The starting design was a 90-residue helical minibinder, set against an RNA-processing protein from a Thermoprotei archaeon.

Target sequence: MEGKLPVPVNPARISVIVGKNGKNKKKIEEGFKIKLEIDSKDSIVYVVPIEGITPFHVMKAKQAIEAISLGFSVEDALLLTDDMMYLEVMDLTDVTRNKKDLERIKARVIGSGGRFKKTIEEMTGTRIVVSEKKIGIIGDYEQVKLARETIEMIISGKSHQTALNHLKIGSRRLKRRRIELWEKWGSI

Starting binder sequence: STEEEILAAELIFVASALISAVKYVKKIKNSGSSEEDRKKLKRYLIFLLRYLFRFKSKIAAKFPGSSLKDEAEKIIDKMIKEVEELLEEN

Predicted starting complex, target first:
Amino acid sequence: MEGKLPVPVNPARISVIVGKNGKNKKKIEEGFKIKLEIDSKDSIVYVVPIEGITPFHVMKAKQAIEAISLGFSVEDALLLTDDMMYLEVMDLTDVTRNKKDLERIKARVIGSGGRFKKTIEEMTGTRIVVSEKKIGIIGDYEQVKLARETIEMIISGKSHQTALNHLKIGSRRLKRRRIELWEKWGSI
Amino acid sequence: STEEEILAAELIFVASALISAVKYVKKIKNSGSSEEDRKKLKRYLIFLLRYLFRFKSKIAAKFPGSSLKDEAEKIIDKMIKEVEELLEEN
């Protein structure tokens, strides 16, 4: 493994990536077992492999930096140290006609007082950020899939009740799948 | 451009990740595999596959209608096929 992986970031989020006295930078480096090089001028964070680290660790660190850039806390981005967790990014500009439509869709996904977004997070076990043009979702594959599907229903114009019904059905499926995995590990 | 340089760097890096996965498969086959080694390999391959699909989608959004997009997608499609074959074998 050689070379460093460039990660373009929102300039406004560089201070969060670094943190007071480099505290957050150190947490990220230790959590993913990599080094970070910050290019504030061009707003690029380089993920630098260290000896003994696989490309996998570097790719996971990249996802964590992208998550923070989108608006996730460092604590939520550190969830990506778990092999089963990943970041999904939905680009809202692909599905909206103009800025007014974009803001309307974002408001629908968030819901009154942030309640709909919070409901998705709680029922799927995901963490969700709605940024200016994108939605980020952190979770395992099945959790993220359900959260994404629910959000896509809102984007397509379905009612919150229809999306909530989908979410409820999927949440029971997630619970059943966890039991099946437990039975597999427990009996093997 | 800077965006093209970032794309190229990411393509090279993803190719390196695939090469690393292939080397790990060979190591497991040569030394006899444990259940833990197979689970680790499977998780790595699944992560890499998801990364490749997302990367392909990102390129299509950033470079619409360009020959660069077409070339990058061909490379990524070959990597996807390789990862899928590795998953079927292991």
């Amino acid at each position: 493994m050689e070379g460093k992986l460039p990660v373009p970031v929102n300039p406004a989020r560089i201070s969060v990536i670094v943190g007071k006295n480099g505290k957050n930078k150190k947490k990220i480096e230790e959590g993913f077992k990599i080094k970070l090089e910050i290019d504030s001028k061009d707003s690029i964070v380089y993920v630098v492999p260290i000896e003994g680290i696989t490309p996998f660790h570097v790719m996971k660190a990249k996802q964590a930096i992208e998550a923070i850039s989108l608006g996730f806390s460092v604590e939520d981005a550190l969830l990506l140290t778990d092999d089963m967790m990943y970041l999904e990014v939905m680009d809202l500009t692909d599905v909206t006609r103009n800025k007014k439509d974009l803001e309307r869709i974002k408001a629908r996904v968030i819901g009154s007082g942030g309640r709909f977004k919070k409901t998705i997070e709680e029922m799927t076990g995901t963490r969700i950020v709605v940024s200016e043009k994108k939605i980020g979702i952190i979770g395992d594959y099945e959790q993220v899939k359900l959260a994404r599907e629910t959000i896509e229903m809102i984007i397509s114009g379905k009612s919150h009740q229809t999306a909530l019904n989908h979410l409820k059905i999927g949440s029971r499926r997630l619970k059943r799948r966890r039991i099946e995995l437990w039975e597999k590990w427990g009996s093997i | 451009s800077t965006e093209e340089e970032i794309l190229a760097a990411e393509l090279i890096f993803v190719a390196s990740a695939l090469i690393s996965a292939v080397k790990y498969v060979k190591k497991i086959k040569n030394s006899g595999s444990s259940e833990e080694d197979r689970k680790k390999l499977k998780r790595y391959l699944i992560f890499l596959l998801r990364y490749l699909f997302r990367f392909k989608s990102k390129i299509a959004a950033k470079f619409p209608g360009s020959s660069l997009k077409d070339e990058a997608e061909k490379i990524i499609d070959k990597m996807i096929k390789e990862v899928e074959e590795l998953l079927e074998e292991n």

All structures and effects on binding described here were computed, and experiments might show something different.

The binder met the target with two helices. On the first, Ile6, Ala9 and Glu10 lay along the target's N-terminal strand, and Glu10 formed a salt bridge with target Lys62. Binder Phe13 sat among target Met1, Leu5, Pro55, Val58 and Met59, while Ala17 and Ser20 rested on target Pro55.

The second helix placed Tyr44, Phe47, Leu48 and Tyr51 against the target helix that carries Phe56, Met59 and Lys62. Around them, binder Lys39, Arg43 and Arg50 reached target Trp185, Met84 and Tyr86, respectively. Binder Arg54 and Lys58 both paired with target Glu66. Each variant was made from the best design so far, the current lead, and compared with it.

## Variant 1: Y51K

With Y51K, the binder was predicted to bind far worse. Tyr51, on the second helix, had lain against target Met59 and Lys62, and the lysine variant could not be placed reliably on the target. Lysine lacks the broad ring that can cover a methionine, and it would bring a positive charge close to Lys62. Either could have contributed. The starting design remained the lead.

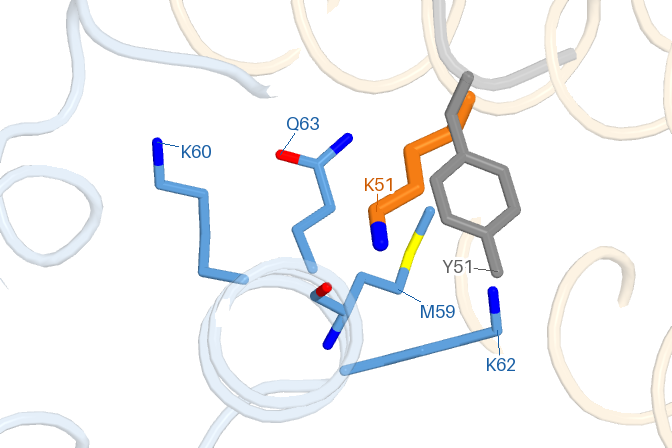
Y51K is shown near target Met59, Lys62 and Gln63, with the variant laid onto the earlier pose, the old side chain gray, the new one orange and target residues blue. Only one of the repeated predictions is pictured each time, with dashes for its possible hydrogen bonds; a bond that most other predictions lack is treated as absent in the text.

## Variant 2: F47N

The F47N variant came out behind in the prediction. Phe47, one turn from Tyr51, had spanned target Phe56, Met59, Lys60 and Gln63. Asparagine kept only Phe56 from that set and made a hydrogen bond to the backbone of target Asp83. Binder Leu48 also lost touch with target Met59. The new hydrogen bond apparently did not repay the lost packing, and the change was dropped.

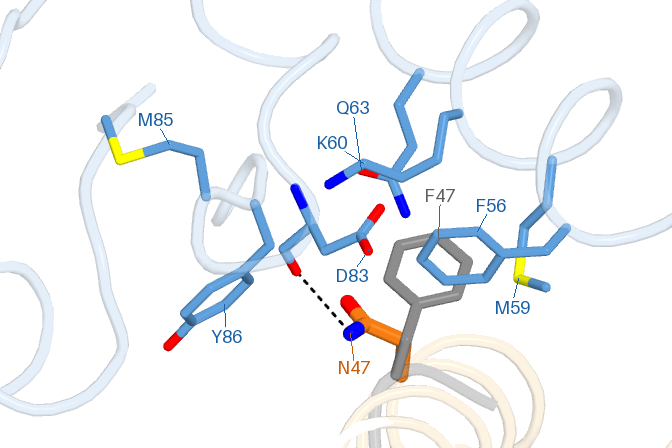
F47N is shown with target Phe56, Met59, Lys60, Gln63 and Asp83.

## Variant 3: S16D, A17S and F47L

Combining S16D, A17S and F47L made the binder less likely to bind, by the model. Leu47 still met target Phe56, Met59 and Lys60 but fell short of Gln63. On the first helix, Asp16 only grazed target Met1, much as serine had, and Ser17 made weaker contact with target Pro55 than alanine had. Binder Tyr44 gained target Met59, while Glu10 lost target Leu5.

The smaller side chain at 47 and the added polarity beside a nonpolar patch were both plausible costs, but their effects could not be separated. None of the changes was kept.

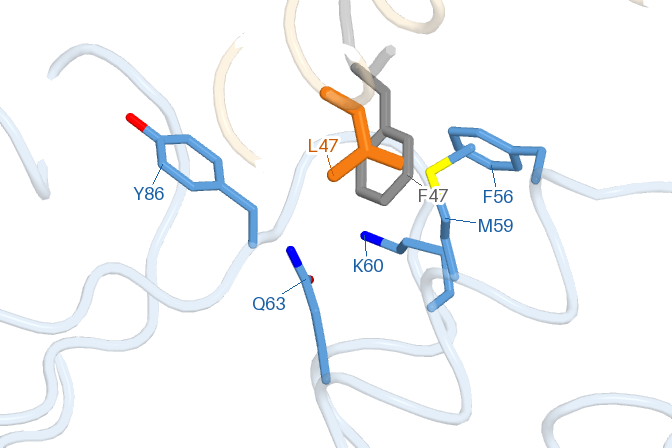
F47L is shown with target Phe56, Met59, Lys60, Gln63 and Tyr86.

## Variant 4: K39Y

K39Y left the binder about as likely to bind as the current lead, by the model. Lys39, early in the second helix, had touched target Trp185, and tyrosine reached both Trp185 and Leu181. Binder Glu35 also met Trp185, and Ser16 settled on target Pro55.

However, binder Phe13 and Leu48 lost target Met59, Ser20 lost target Pro55, and Arg50 came near the like charge of target Arg148. The gains and losses may have cancelled. Lys39 was retained.

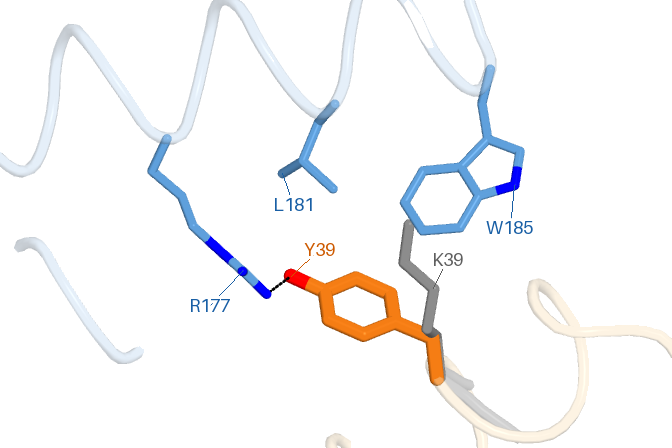
K39Y is shown with target Arg177, Leu181 and Trp185, with the old binder laid onto the new pose.

## Variant 5: F47M

The binder carrying F47M was predicted to bind worse. Methionine preserved the contacts with target Phe56, Met59 and Lys60 and exchanged Gln63 for Tyr86. Elsewhere, binder Leu48 left target Met59, and the salt bridge from Lys58 to target Glu66 opened. Nonpolar character alone therefore seemed insufficient here: a flexible chain probably filled the site less well than a flat, rigid ring. Phe47 stayed.

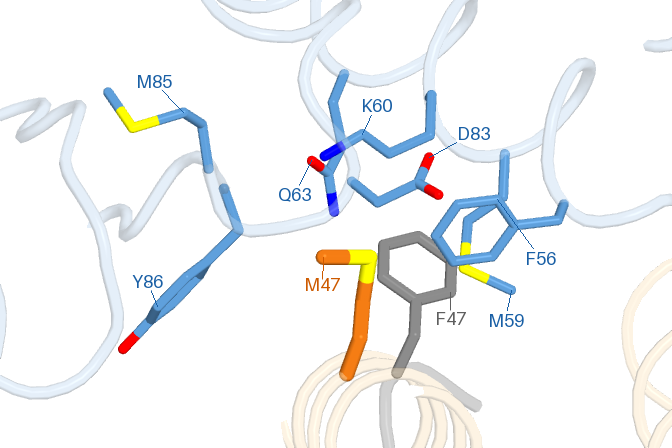
F47M is shown with target Phe56, Met59, Lys60, Gln63 and Tyr86.

## Variant 6: F47S

F47S came out far behind in the prediction. Serine touched only target Phe56, and the binder shifted on the target. Binder Glu10 lost target Leu5, and Lys58 lost its pairing with target Glu66. The smallest replacement tried at 47 thus did the most damage, which suggested that the ring helped seat both helices. The lead was unchanged.

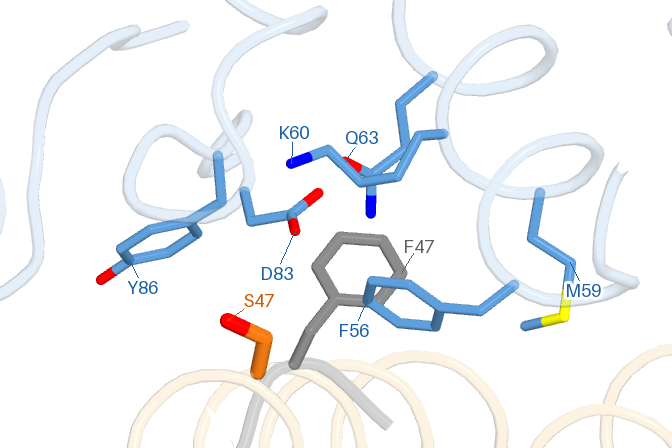
F47S is shown with target Phe56, Met59, Lys60 and Gln63.

## Variant 7: E35F, R50L and R54F

With E35F, R50L and R54F together, the binder was far less likely to bind, by the model. All three positions lay on the second helix. Glu35 had made no consistent contact, Arg50 had leaned on target Tyr86 and Tyr141, and Arg54 had paired with target Glu66 while touching Val89.

The variant had no dependable pose, so new contacts could not explain the result. Putting nonpolar groups beside a partly charged surface may have hurt, but no single change could be blamed. All were discarded.

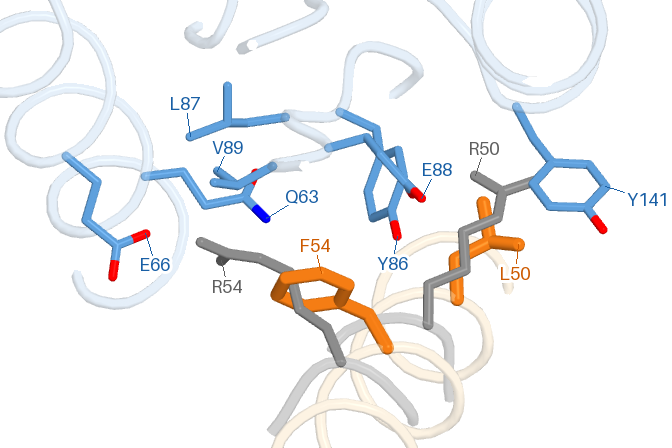
R54F and R50L are shown with target Glu66, Tyr86, Glu88, Val89 and Tyr141.

## Variant 8: R54N

R54N came out about level with the current lead in the prediction. Asparagine gave up the salt bridge to target Glu66 and the contact with Val89, and only brushed Leu87 and Glu88. It also removed a positive charge from beside target Lys62, which may have offset those losses. The bridge from this position appeared dispensable, so its loss alone was unlikely to explain the previous variant. Arg54 remained in the lead.

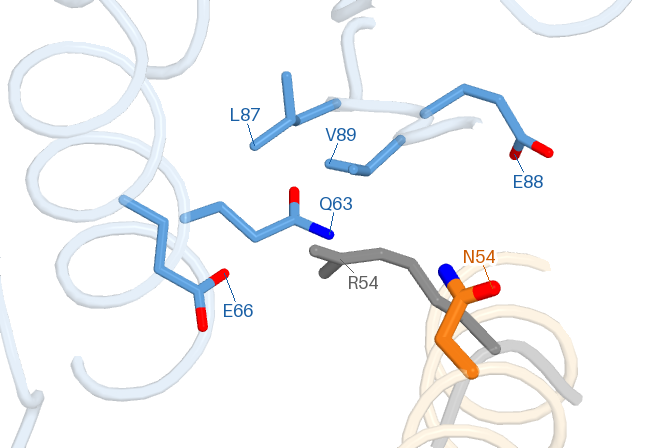
R54N is shown with target Glu66, Leu87, Glu88 and Val89.

## Variant 9: Y51D

The Y51D variant was predicted to bind far worse. In place of tyrosine's contacts with target Met59 and Lys62, no well-defined complex emerged. Aspartate might in principle have attracted Lys62, yet it fared as poorly as lysine had. Since opposite charges gave the same outcome, the likelier cause was the loss of the ring over Met59. Tyr51 was kept.

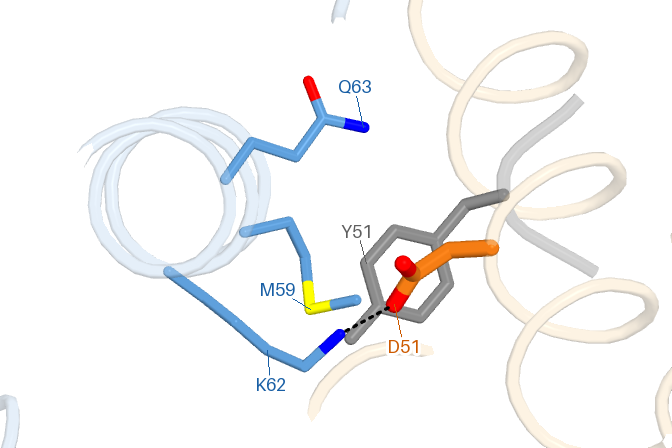
Y51D is shown with target Met59, Lys62 and Gln63.

## Variant 10: E10Q, R43S and R50W

The combination of E10Q, R43S and R50W came out far behind in the prediction. Gln10 still touched target Leu5 and Lys62, and it hydrogen-bonded to the backbone of Pro6, but a neutral amide could not keep the salt bridge. Ser43 lost target Met84 and barely reached Asp83. Trp50 kept target Tyr86, lost Tyr141 and added Gln63 and Leu87.

Binder Tyr51 gained a hydrogen bond to target Lys62, while Arg54 parted from target Glu66. The lost charge at 10, the shortened side chain at 43 and the bulk at 50 were all possible causes. The starting design still led.

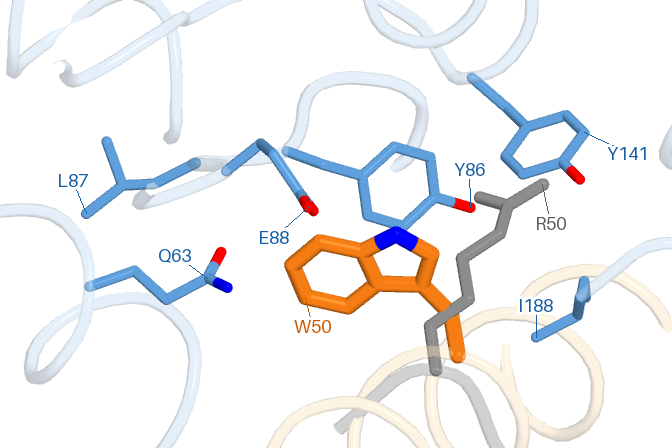
R50W is shown with target Gln63, Tyr86, Leu87 and Tyr141.

## Variant 11: S16N

With S16N, the binder was predicted to bind about as well as before. Ser16, on the first helix, had skimmed target Met1 and Pro55, and asparagine made firmer contact with Met1 alone. A polar amide presumably had little to gain from these nonpolar side chains. The change was not carried forward.

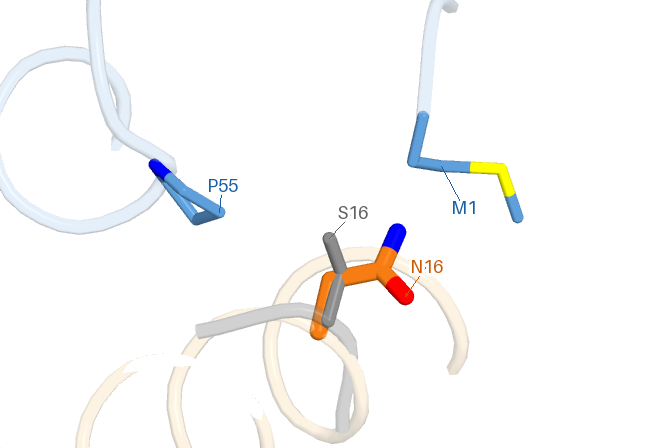
S16N is shown with target Met1 and Pro55.

## Variant 12: R43F

R43F made the binder more likely to bind, by the model. Arg43, one turn before Phe47, had touched target Met84. Phenylalanine kept that contact and extended it to Asp83 and Tyr141, so a ring probably covered this loop and its surroundings better than a flexible, charged chain.

Other contacts rearranged. Binder Phe13 gained target Gly3, Ser16 gained Pro55 and Ala17 gained Met59, whereas Phe13 and Leu48 lost Met59 and Ser20 lost Pro55. This variant became the current lead.

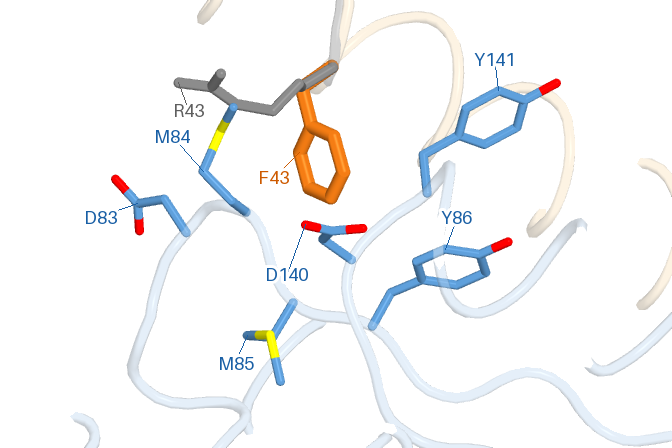
R43F is shown with target Asp83, Met84 and Tyr141, with the old binder laid onto the new pose.

## Variant 13: S16A

Added to that lead, S16A came out ahead in the prediction. Serine had rested on target Pro55, and alanine met both Pro55 and Met1, although binder Ala17 slipped off target Met59. Removing the hydroxyl probably suited this nonpolar patch, and alanine also favors helix formation. That reading fit the lack of benefit from asparagine and the setback in the combination containing aspartate. The lead now carried R43F and S16A.

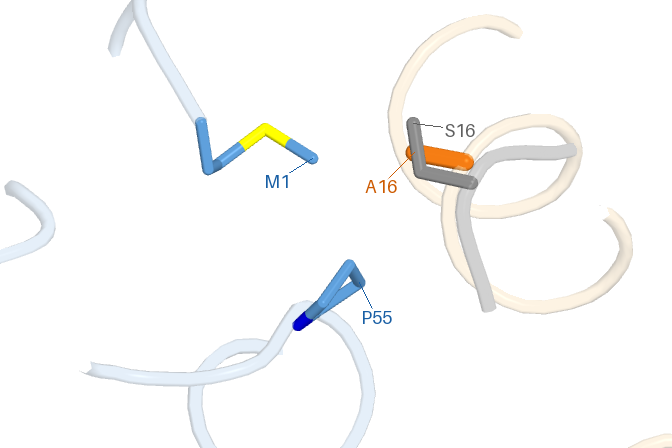
S16A is shown with target Met1 and Pro55.

## Variant 14: A9T, A17I and F43S

With A9T, A17I and F43S, the binder was predicted to bind far worse than the current lead. Thr9 touched target Pro6 as alanine had, and Ile17 pressed on target Pro55 and Met59, which alanine had only brushed. Ser43 kept target Met84 but lost Asp83, and binder Glu10 lost target Leu5.

These modest differences did not explain so large a drop. Removing the ring at 43 was a reasonable suspect, but threonine and isoleucine, both branched close to the backbone, could also have disturbed the first helix. The changes were set aside.

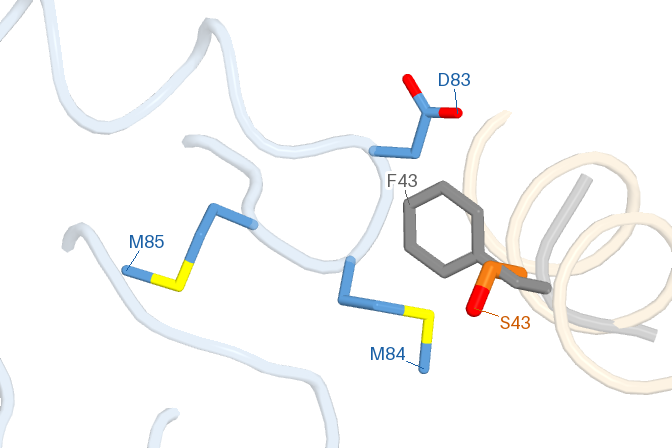
F43S is shown with target Asp83, Met84 and Met85.

## Variant 15: A9I, E10D and F13W

A9I, E10D and F13W together made the binder more likely to bind, by the model. On the first helix, Ile9 reached target Leu5 as well as Pro6. Asp10 no longer packed against target Lys62 but kept the salt bridge to it and the contact with Leu5. Trp13 retained target Met1, Leu5, Pro49 and Val58, and exchanged Gly3 and Lys4 for Pro55.

The larger nonpolar side chains may have filled the space beside the target's N-terminal strand more fully, though no individual change could be credited. All three were carried forward.

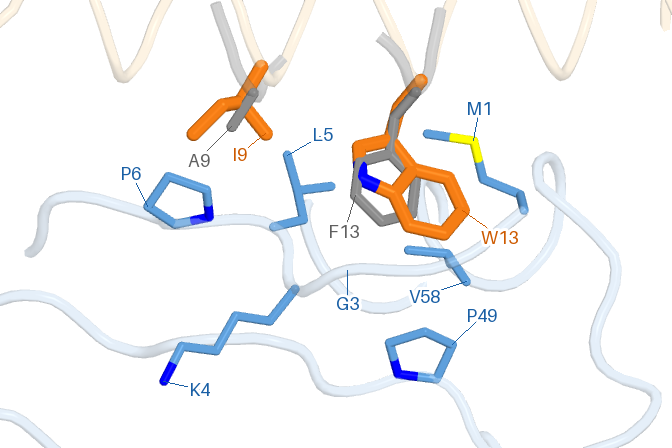
F13W and A9I are shown with target Met1, Leu5, Pro6, Pro49 and Val58.

## The final design

The best design overall combined A9I, E10D, F13W, S16A and R43F. It was predicted to bind far better than the starting design, and its interface was modelled with confidence.

Final binder sequence: STEEEILAIDLIWVAAALISAVKYVKKIKNSGSSEEDRKKLKFYLIFLLRYLFRFKSKIAAKFPGSSLKDEAEKIIDKMIKEVEELLEEN

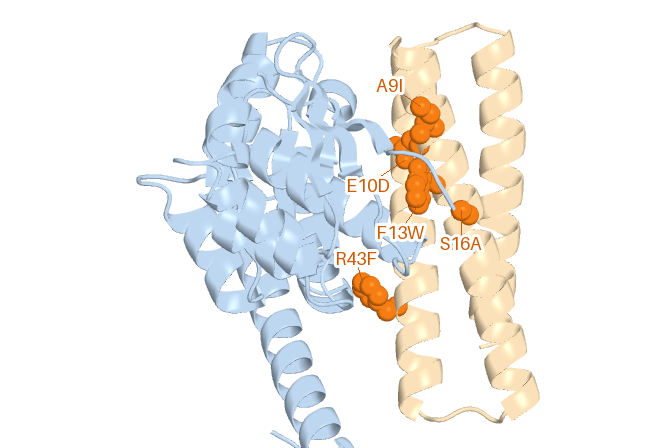
The final complex is shown with the target pale blue, the binder pale orange and the side chains that differ from the start as orange spheres.

## What this target wants from a binder

The predictions favored an aromatic core on the binder's second helix: Phe47 across target Phe56, Met59, Lys60 and Gln63, and Tyr51 over target Met59 and Lys62. Phenylalanine at 43 improved on arginine beside target Asp83 and Met84.

On the first helix, they favored a small nonpolar residue at 16, facing target Met1 and Pro55. Isoleucine at 9 and tryptophan at 13, against target Leu5 and its neighbors, were supported only as a set with aspartate at 10. Every lead kept an acid at 10 paired with target Lys62. Positions 39 and 54 seemed more tolerant, accepting tyrosine and asparagine with little predicted effect.

The changes to avoid, by the model, were a charge of either sign in place of Tyr51 and polar or aliphatic substitutes for Phe47. Serine at 43 and nonpolar replacements for Arg50 also called for caution, although they appeared only in combinations.